# Mutating a minibinder against a Halobiforma DUF192 protein

The target was a DUF192 domain-containing protein from Halobiforma.

Target sequence: MRRRLVLASTGSIVLTSLSGCLSSVRGFFRDDEIDGHESGEIEVVVEGESIDFTADRFQAENAEDSSVYFHFHEGHEPWFMERKRVTFAEAIDLLPHFAYENADGNHVVTFDGTTYDERDGGTTIRFEINGEAVDPTERKLYDGDELFLEIATED

Starting minibinder: SEEERDIDNYYAAYSEIGKAFKLVRRNTEESRERAGNLLAELAEFVEFIPDESRKEQLQQRIAKARRRLAEAIEAALRRAQ

The two are predicted to dock like this:
């Protein structure tokens, strides 16, 4: 079996097979397709610093590692989700300067070249939506969701 | 429809190129290998994008990501000497 699922896999390298068949990828997109777009709020705190997503480097217009599926644009504060409903983990992996990976059930987040691994002593990574802790690999995002990610390390 | 699929393919390719840039920036031996494999597959995939303007945009982004990858590989080889 050589087919790999593209785009929806958090924390994995996705290899596409282009032998004229994209049926598994297309089937995946159609299962999660949304009409129009949805938006909500987010706060990300890394080592005590709140991230300003209105900054140019996070805007889809300016970032090389941006995505259409989940992004910021025009300096607006809300996140925007288009075409495909994503999980919280997928959303973080789609943001410029961020990456998410689940390693053996542990959260691993990369921000600005620094990798934060929940398995490292003193590292805490917390995902909440609307004030409740969630499994970011399972929880899909919906219109109006207030996302919170905190990455804390001990000195 | 065929138009919806073509648009979805464009969005998918666009997003995967973004992932390739992230892998290059991570800059480990493993992430560089993953980026190279992903970009090679994307280069083949985008040939099937029917809109020439979108295809050209994606090809330019792929080429840029490949250049960044080559620079990262070269720098790593110099350090190994």
């Amino acid at each position: 079996m050589r087919r790999r699922l593209v785009l929806a896999s958090t924390g994995s390298i996705v290899l596409t097979s282009l032998s004229g068949c994209l049926s598994s990828v297309r089937g995946f997109f159609r299962d999660d397709e949304i009409d129009g777009h949805e938006s909500g709020e987010i706060e990300v705190v890394v080592e005590g610093e709140s991230i300003d997503f209105t900054a140019d480097r996070f805007q889809a217009e300016n970032a090389e590692d941006s995505s259409v599926y989940f992004h910021f644009h025009e300096g607006h504060e809300p996140w925007f989700m288009e075409r495909k409903r994503v999980t919280f983990a997928e959303a973080i992996d789609l943001l410029p300067h961020f990456a998410y990976e689940n390693a053996d059930g542990n959260h691993v987040v990369t921000f600005d070249g620094t990798t934060y691994d929940e398995r490292d002593g003193g590292t805490t990574i917390r995902f909440e939506i609307n004030g409740e802790a969630v499994d970011p690999t399972e929880r899909k995002l919906y219109d109006g969701d207030e996302l919170f990610l905190e990455i804390a390390t001990e000195d | 429809s065929e138009e919806e699929r073509d648009i979805d393919n464009y969005y998918a390719a666009y997003s995967e190129i973004g992932k390739a840039f992230k892998l290059v920036r991570r800059n480990t031996e493993e992430s560089r290998e993953r980026a190279g494999n992903l970009l090679a597959e994307l280069a083949e995939f985008v040939e099937f994008i029917p809109d020439e303007s979108r295809k050209e945009q994606l090809q330019q982004r792929i080429a840029k990501a490949r250049r960044r990858l080559a620079e990262a590989i070269e720098a790593a080889l110099r350090r190994a000497q």

All structures and outcomes here were computed by a predictive model, not measured.

## Trial 1: S15Y+K22D

On binder helix 1, Ser15 hydrogen-bonded to target Ser67 and rested against Tyr69, while binder Lys22 hydrogen-bonded to the target backbone at Asp93, Leu95 and Phe98. I'd call S15Y+K22D a loser for predicted binding, so the starting design remained the reference.

The variant could not be placed reliably. Backbone carbonyls welcome lysine's ammonium group but repel a carboxylate, which probably hurt, although the bulky tyrosine may also have contributed.

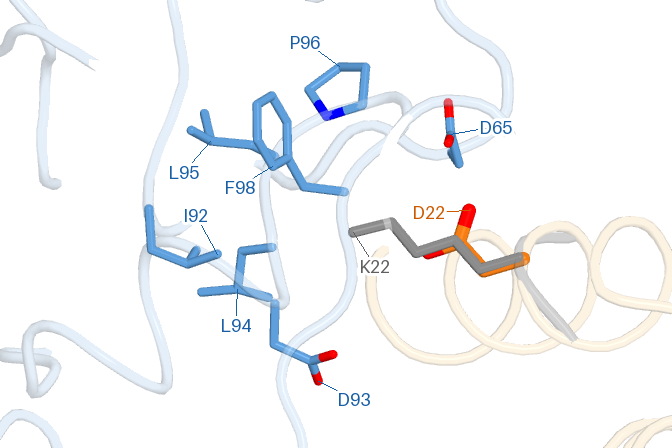
K22D overlaid on the earlier pose, with the old side chain gray, the new one orange, and target residues including Asp93, Leu95 and Phe98 blue. Only one of the repeated predictions is pictured each time, with dashes for its possible hydrogen bonds; the text follows the consensus of the predictions, so the two can differ.

## Trial 2: R5E+R26F

Binder Arg5 grazed the target's Arg26, while the binder's own Arg26, farther along helix 1, formed a salt bridge with target Glu101. The predicted change in binding was an increase, and R5E+R26F became the reference.

In a shifted pose, binder Phe26 lay against target His97, Ala99, Thr110 and Gly113. Binder Glu5 and Lys19 gained salt bridges to target Arg30 and Asp93, respectively. Covering a largely uncharged patch with an aromatic ring plausibly outweighed the lost ion pair, though neither mutation was tried alone.

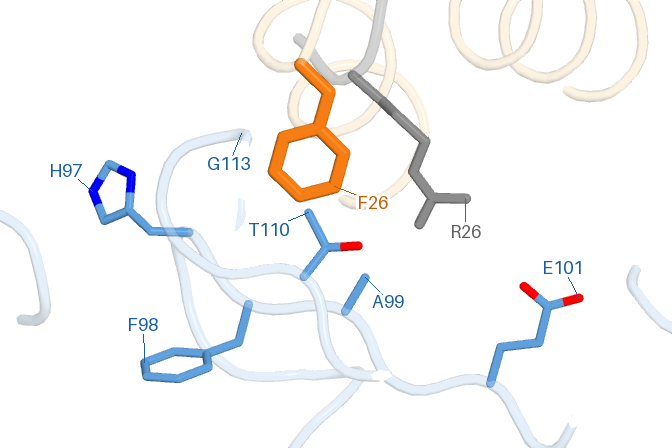
R26F beside target His97, Ala99, Glu101, Thr110 and Gly113.

## Trial 3: A12V+K19A+E41D+R61S

Binder Ala12 made a backbone hydrogen bond to target Tyr69, and Lys19 paired with target Asp93. Glu41 on binder helix 2 brushed target Cys21 and Leu22, while Arg61 on helix 3 bonded to the backbone of target Glu64. In silico, affinity fell far below the reference's.

No dependable pose emerged. Removing the polar contacts of two basic side chains could explain this, but the four mutations could not be separated.

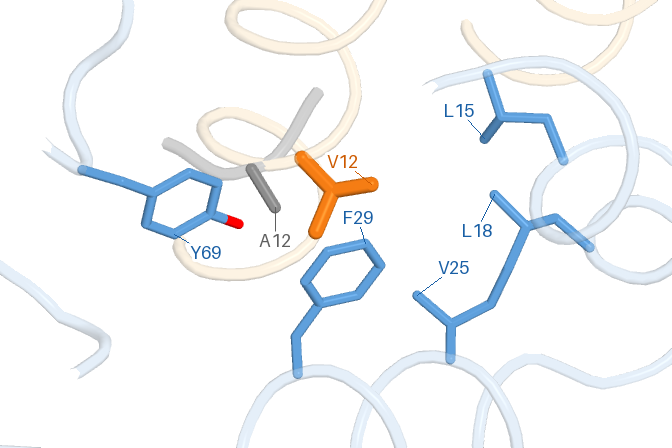
A12V near target Val25, Phe29 and Tyr69.

## Trial 4: E41K+R68E

These charge reversals affected binder Glu41, at the interface's fringe, and Arg68 on helix 3, a salt-bridge partner of target Glu64. I'd call the pair a predicted loser against the reference.

Binder Lys41 found no lasting partner, and Glu68 faced the like charge of target Glu64. The pose moved, and binder Lys22 lost its packing against target His97 and Phe98. Replacing attraction with repulsion was the likeliest cause.

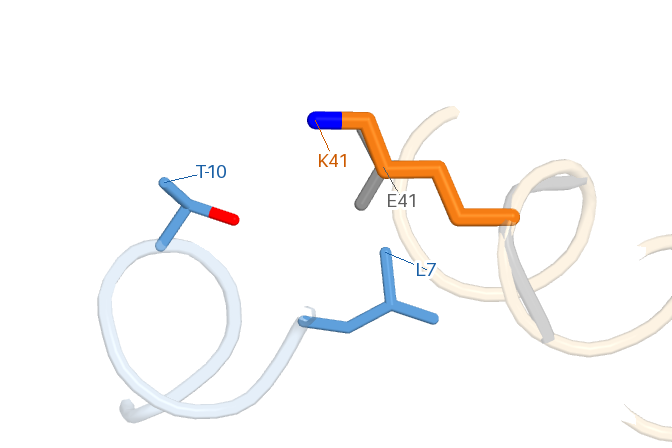
E41K near target Leu7 and Thr10, with the old binder overlaid on the new pose.

## Trial 5: F21R+K22W

Binder Phe21 leaned on target Glu64, and its neighbour Lys22 touched target Asp65, His97 and Phe98 besides bonding to the backbone. The computed effect on binding was a large decrease, leaving the reference unchanged.

The model found no convincing arrangement. Tryptophan is bulky, uncharged and poorly suited to bridging several carbonyls, so it probably could not replace lysine. Losing the phenylalanine may have added to the cost.

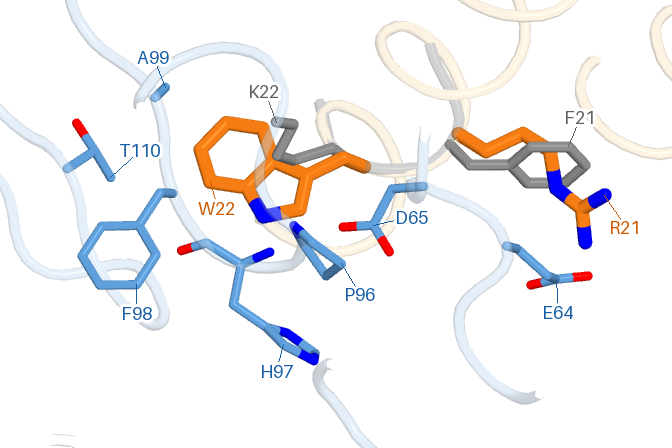
F21R+K22W overlaid on the earlier pose, near target Glu64, Asp65, His97 and Phe98.

## Trial 6: E4L+Y11E+K22R+E41L

Binder Glu4 sat near the like-charged target Glu33, and Tyr11 covered target Val68 and Arg83. Binder Lys22 held the target backbone, while Glu41 made only glancing contact. Modelled affinity declined sharply relative to the reference.

The new contacts were too uncertain to read. Arginine kept the positive charge, but its broad guanidinium group may not fit where lysine did. Removing the tyrosine ring was another plausible cause.

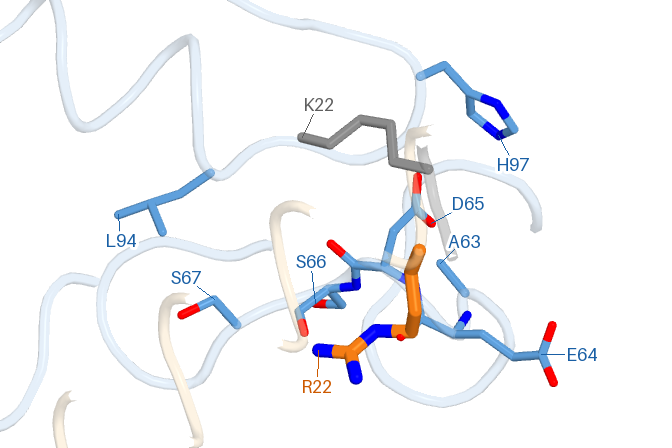
K22R overlaid on the earlier pose, near target Glu64, Asp65, Leu94 and His97.

## Trial 7: S15A+F45E+R61Y+R68K

Binder Ser15 bonded to target Ser67, Phe45 on helix 2 touched target Leu22 and Val25, and both binder arginines engaged target Glu64. I'd call this combination a heavy loser for predicted binding, and the reference stood.

No trustworthy complex resulted. Alanine lacks serine's hydroxyl, and neither tyrosine nor lysine reproduces arginine's geometry, so several polar contacts may have weakened together.

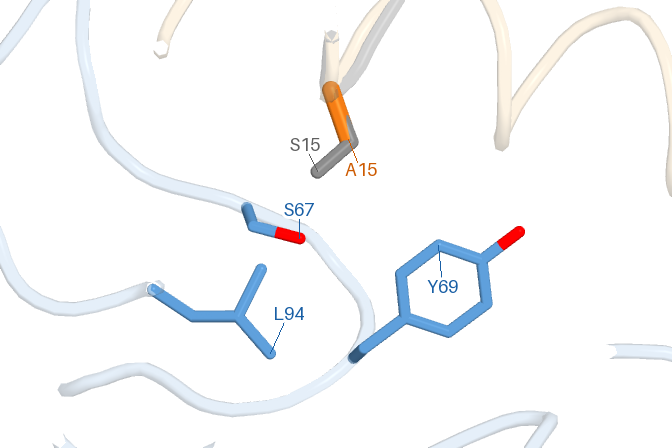
S15A overlaid on the earlier pose, beside target Ser67, Tyr69 and Leu94.

## Trial 8: E4Y+A13I+F26L+R68Y

In the binder, Glu4 lay near target Glu33, Ala13 had no regular partner, Phe26 covered the patch around target Ala99, and Arg68 paired with target Glu64. The predicted change in binding was a steep decrease from the reference.

The binder's placement was unresolved. Leucine retains hydrophobicity but lacks a flat ring, and tyrosine cannot keep arginine's salt bridge. Either loss could have mattered.

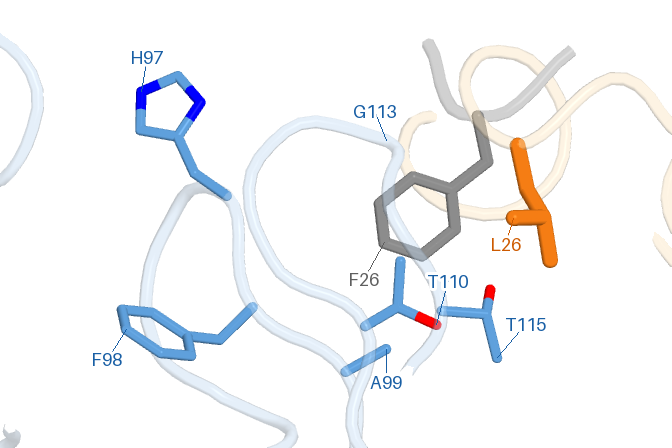
F26L against target His97, Phe98, Ala99 and Thr110.

## Trial 9: K19N+E41D

Binder Lys19 formed a salt bridge with target Asp93, whereas Glu41 only skimmed target Cys21 and Leu22. In silico, affinity dropped far below that of the reference.

There was no reliable pose to inspect. Losing the salt bridge was the simplest explanation and would also fit trial 3. However, both trials included E41D, so that conservative-looking mutation could not be cleared.

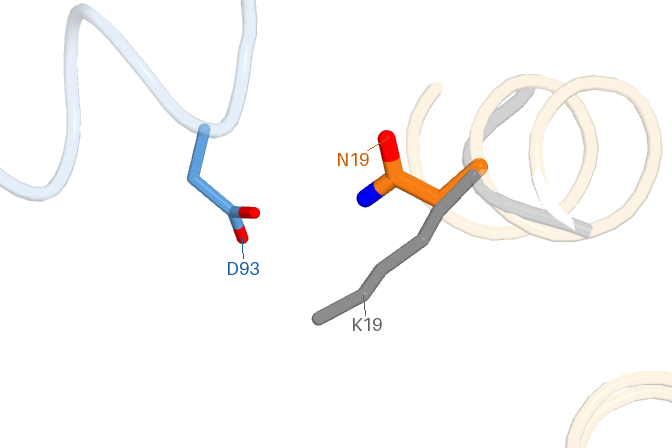
K19N overlaid on the earlier pose, opposite target Asp93.

## Trial 10: A12E+E52P

Binder Ala12 met target Tyr69 through a backbone hydrogen bond, while Glu52 on binder helix 3 had no consistent target contact. I'd call A12E+E52P a winner for predicted binding, and it became the reference.

Binder Glu12 kept the backbone bond, added another hydrogen bond to target Tyr69 and paired with target Lys84. As the pose shifted, binder Tyr11 regained contact with target Tyr69, and binder Glu5 lost its salt bridge. Glutamate's reach and charge probably helped, though an indirect effect of the proline remained possible.

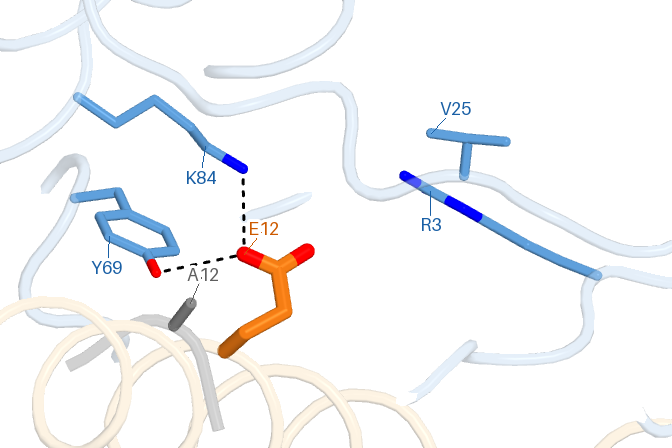
A12E beside target Tyr69 and Lys84.

## Trial 11: E12Y+G18T+F21M+F26R

Along binder helix 1, Glu12 engaged target Tyr69 and Lys84, Gly18 grazed target Glu64 and Asp65, Phe21 touched target Glu64, and Phe26 covered the target's Ala99 patch. The computed effect on binding was a large decrease, so the reference was kept.

The model could not settle on a pose. Giving up both a salt bridge and aromatic packing probably hurt, and threonine may have crowded the space glycine left open.

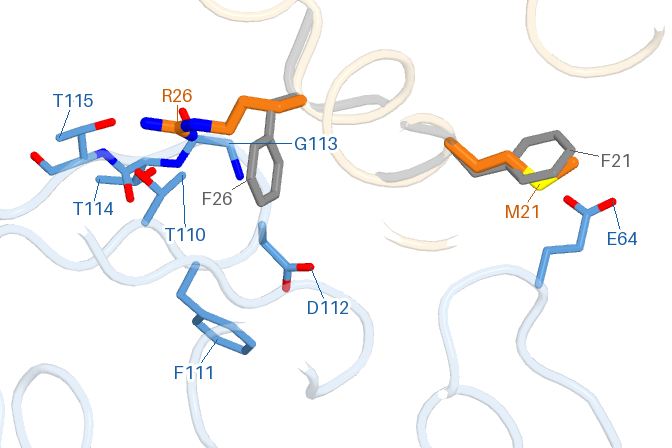
F21M+F26R overlaid on the earlier pose, near target Glu64, Thr110, Asp112 and Gly113.

## Trial 12: F45E+F48L

On binder helix 2, Phe45 now rested on target Leu5, and Phe48 had no persistent partner. In silico, affinity was on par with the reference, and the mutations were not kept.

The pose shifted, with binder Glu45 lying against target Leu7. Neither ring seemed essential, which suggested that trial 7 had suffered mainly from its other mutations, although its reference was different.

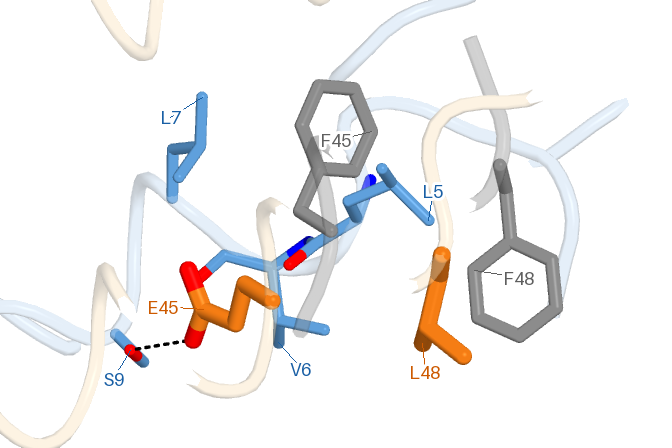
F45E+F48L near target Leu5, Val6, Leu7 and Ser9.

## Trial 13: E4H+E5D

Near the binder's N-terminus, Glu4 lightly touched target Arg83, and Glu5 had no stable contact. I'd call E4H+E5D a loser for modelled binding against the reference.

Binder His4 found no partner, while Asp5 gained a salt bridge to target Arg26. These contacts did not explain the decline, a reminder that an extra ion pair need not improve a prediction.

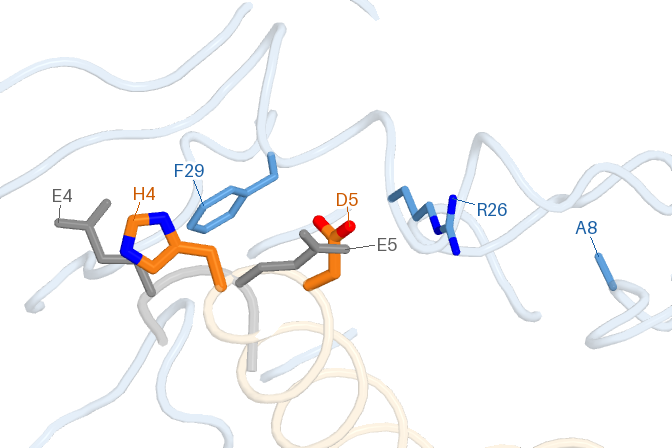
E4H+E5D near target Ala8, Arg26 and Phe29.

## Trial 14: K22F+F26Y+F45Y+R68H

Binder Lys22 and Phe26 engaged the target around Phe98, binder Phe45 touched target Leu5, and binder Arg68 paired with target Glu64. The predicted change in binding was a severe decrease from the reference.

No credible pose was found. Phenylalanine's side chain cannot donate lysine's hydrogen bonds, and histidine is shorter than arginine and mostly neutral. Those losses seemed likelier causes than the added tyrosine hydroxyls.

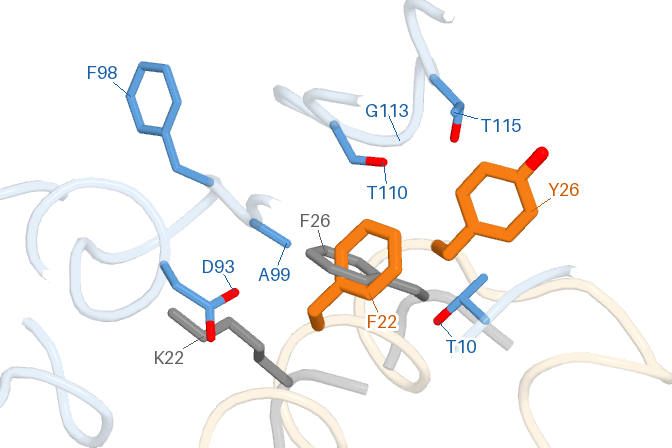
K22F+F26Y near target Asp93, Phe98, Ala99 and Thr110.

## Trial 15: R25E+F45E+P50L+D51N

Arg25 on binder helix 1 paired with target Asp65 and both bonded to and lay against target His97. Binder Phe45 touched target Leu5, while the binder's loop residues Pro50 and Asp51 had no steady partners. In silico, affinity improved over the reference, and all four mutations were carried forward.

In the shifted pose, binder Glu25 kept both interactions with target His97 but sat near the acidic target Asp65 and Asp112. Binder Glu45 touched target Met1 and Leu5. The contacts offered no clear reason for the gain, and the loop mutations may have acted indirectly.

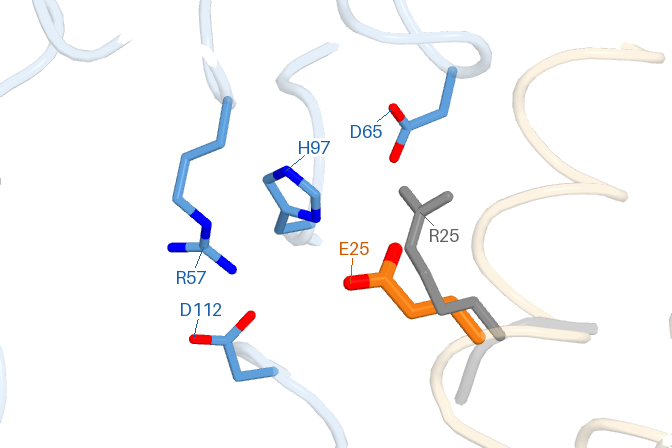
R25E among target Arg57, Asp65, His97 and Asp112.

## Trial 16: K22S+F26M+R34E+L38M

Binder Lys22 still bonded to the target backbone, and Phe26 covered its patch. On binder helix 2, Arg34 paired with target Glu101, and Leu38 made no regular contact. I'd call this set a heavy predicted loser, leaving the reference in place.

The complex could not be modelled with confidence. Serine was probably too short to reach the carbonyls, methionine lacked the ring, and binder Glu34 may have repelled target Glu101.

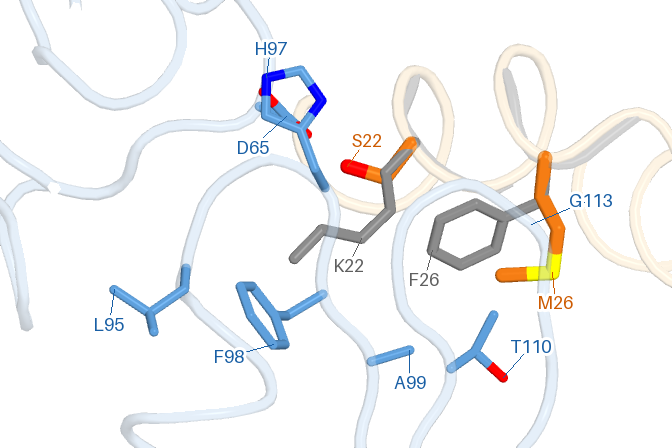
K22S+F26M overlaid on the earlier pose, near target Asp65, Leu95, Phe98 and Ala99.

## The resulting design

The best design came from trial 15 and carried R5E+A12E+R25E+R26F+F45E+P50L+D51N+E52P. Its predicted binding was far better than the starting design's, with a confidently modelled interface.

Final sequence: SEEEEDIDNYYEAYSEIGKAFKLVEFNTEESRERAGNLLAELAEEVEFILNPSRKEQLQQRIAKARRRLAEAIEAALRRAQ

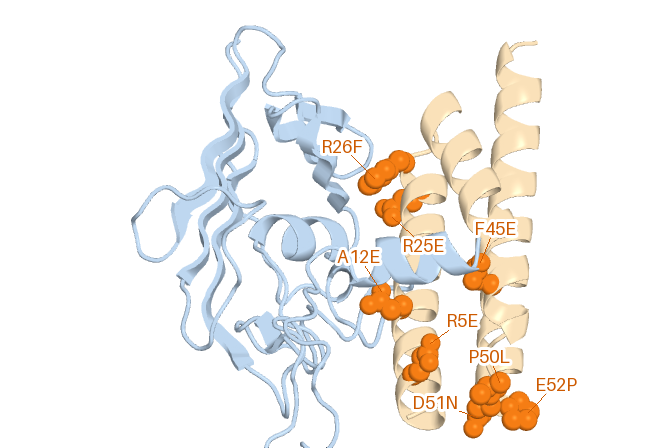
The whole final complex, with the target pale blue, the binder pale orange and side chains differing from the start as orange spheres.

## What this target wants from a binder

The predictions favored an interface built on binder helix 1. They preferred lysine at position 22 for the target backbone at Asp93, Leu95 and Phe98, phenylalanine at 26 for the patch around target Ala99, and glutamate at 12 for target Tyr69 and Lys84. Binder Asp8 and Lys19 added salt bridges to target Arg83 and Asp93, supported by the binder's aromatic Tyr11 and Phe21 and small, polar Ser15.

On binder helix 3, the favored design kept basic residues at 61, 64 and 68 around target Glu64. On helix 2, binder Arg34 and Glu41 complemented target Glu101 and Arg4, while position 45 and the following loop tolerated change.

The predictions argued against replacing binder Lys19, Lys22, Phe26 or Arg68, and against placing an acid opposite target Glu64. Variants altering binder Ser15, Phe21, Glu41 or Arg61 also always fared worse. Because every trial combined mutations, these preferences remain inferences about individual positions.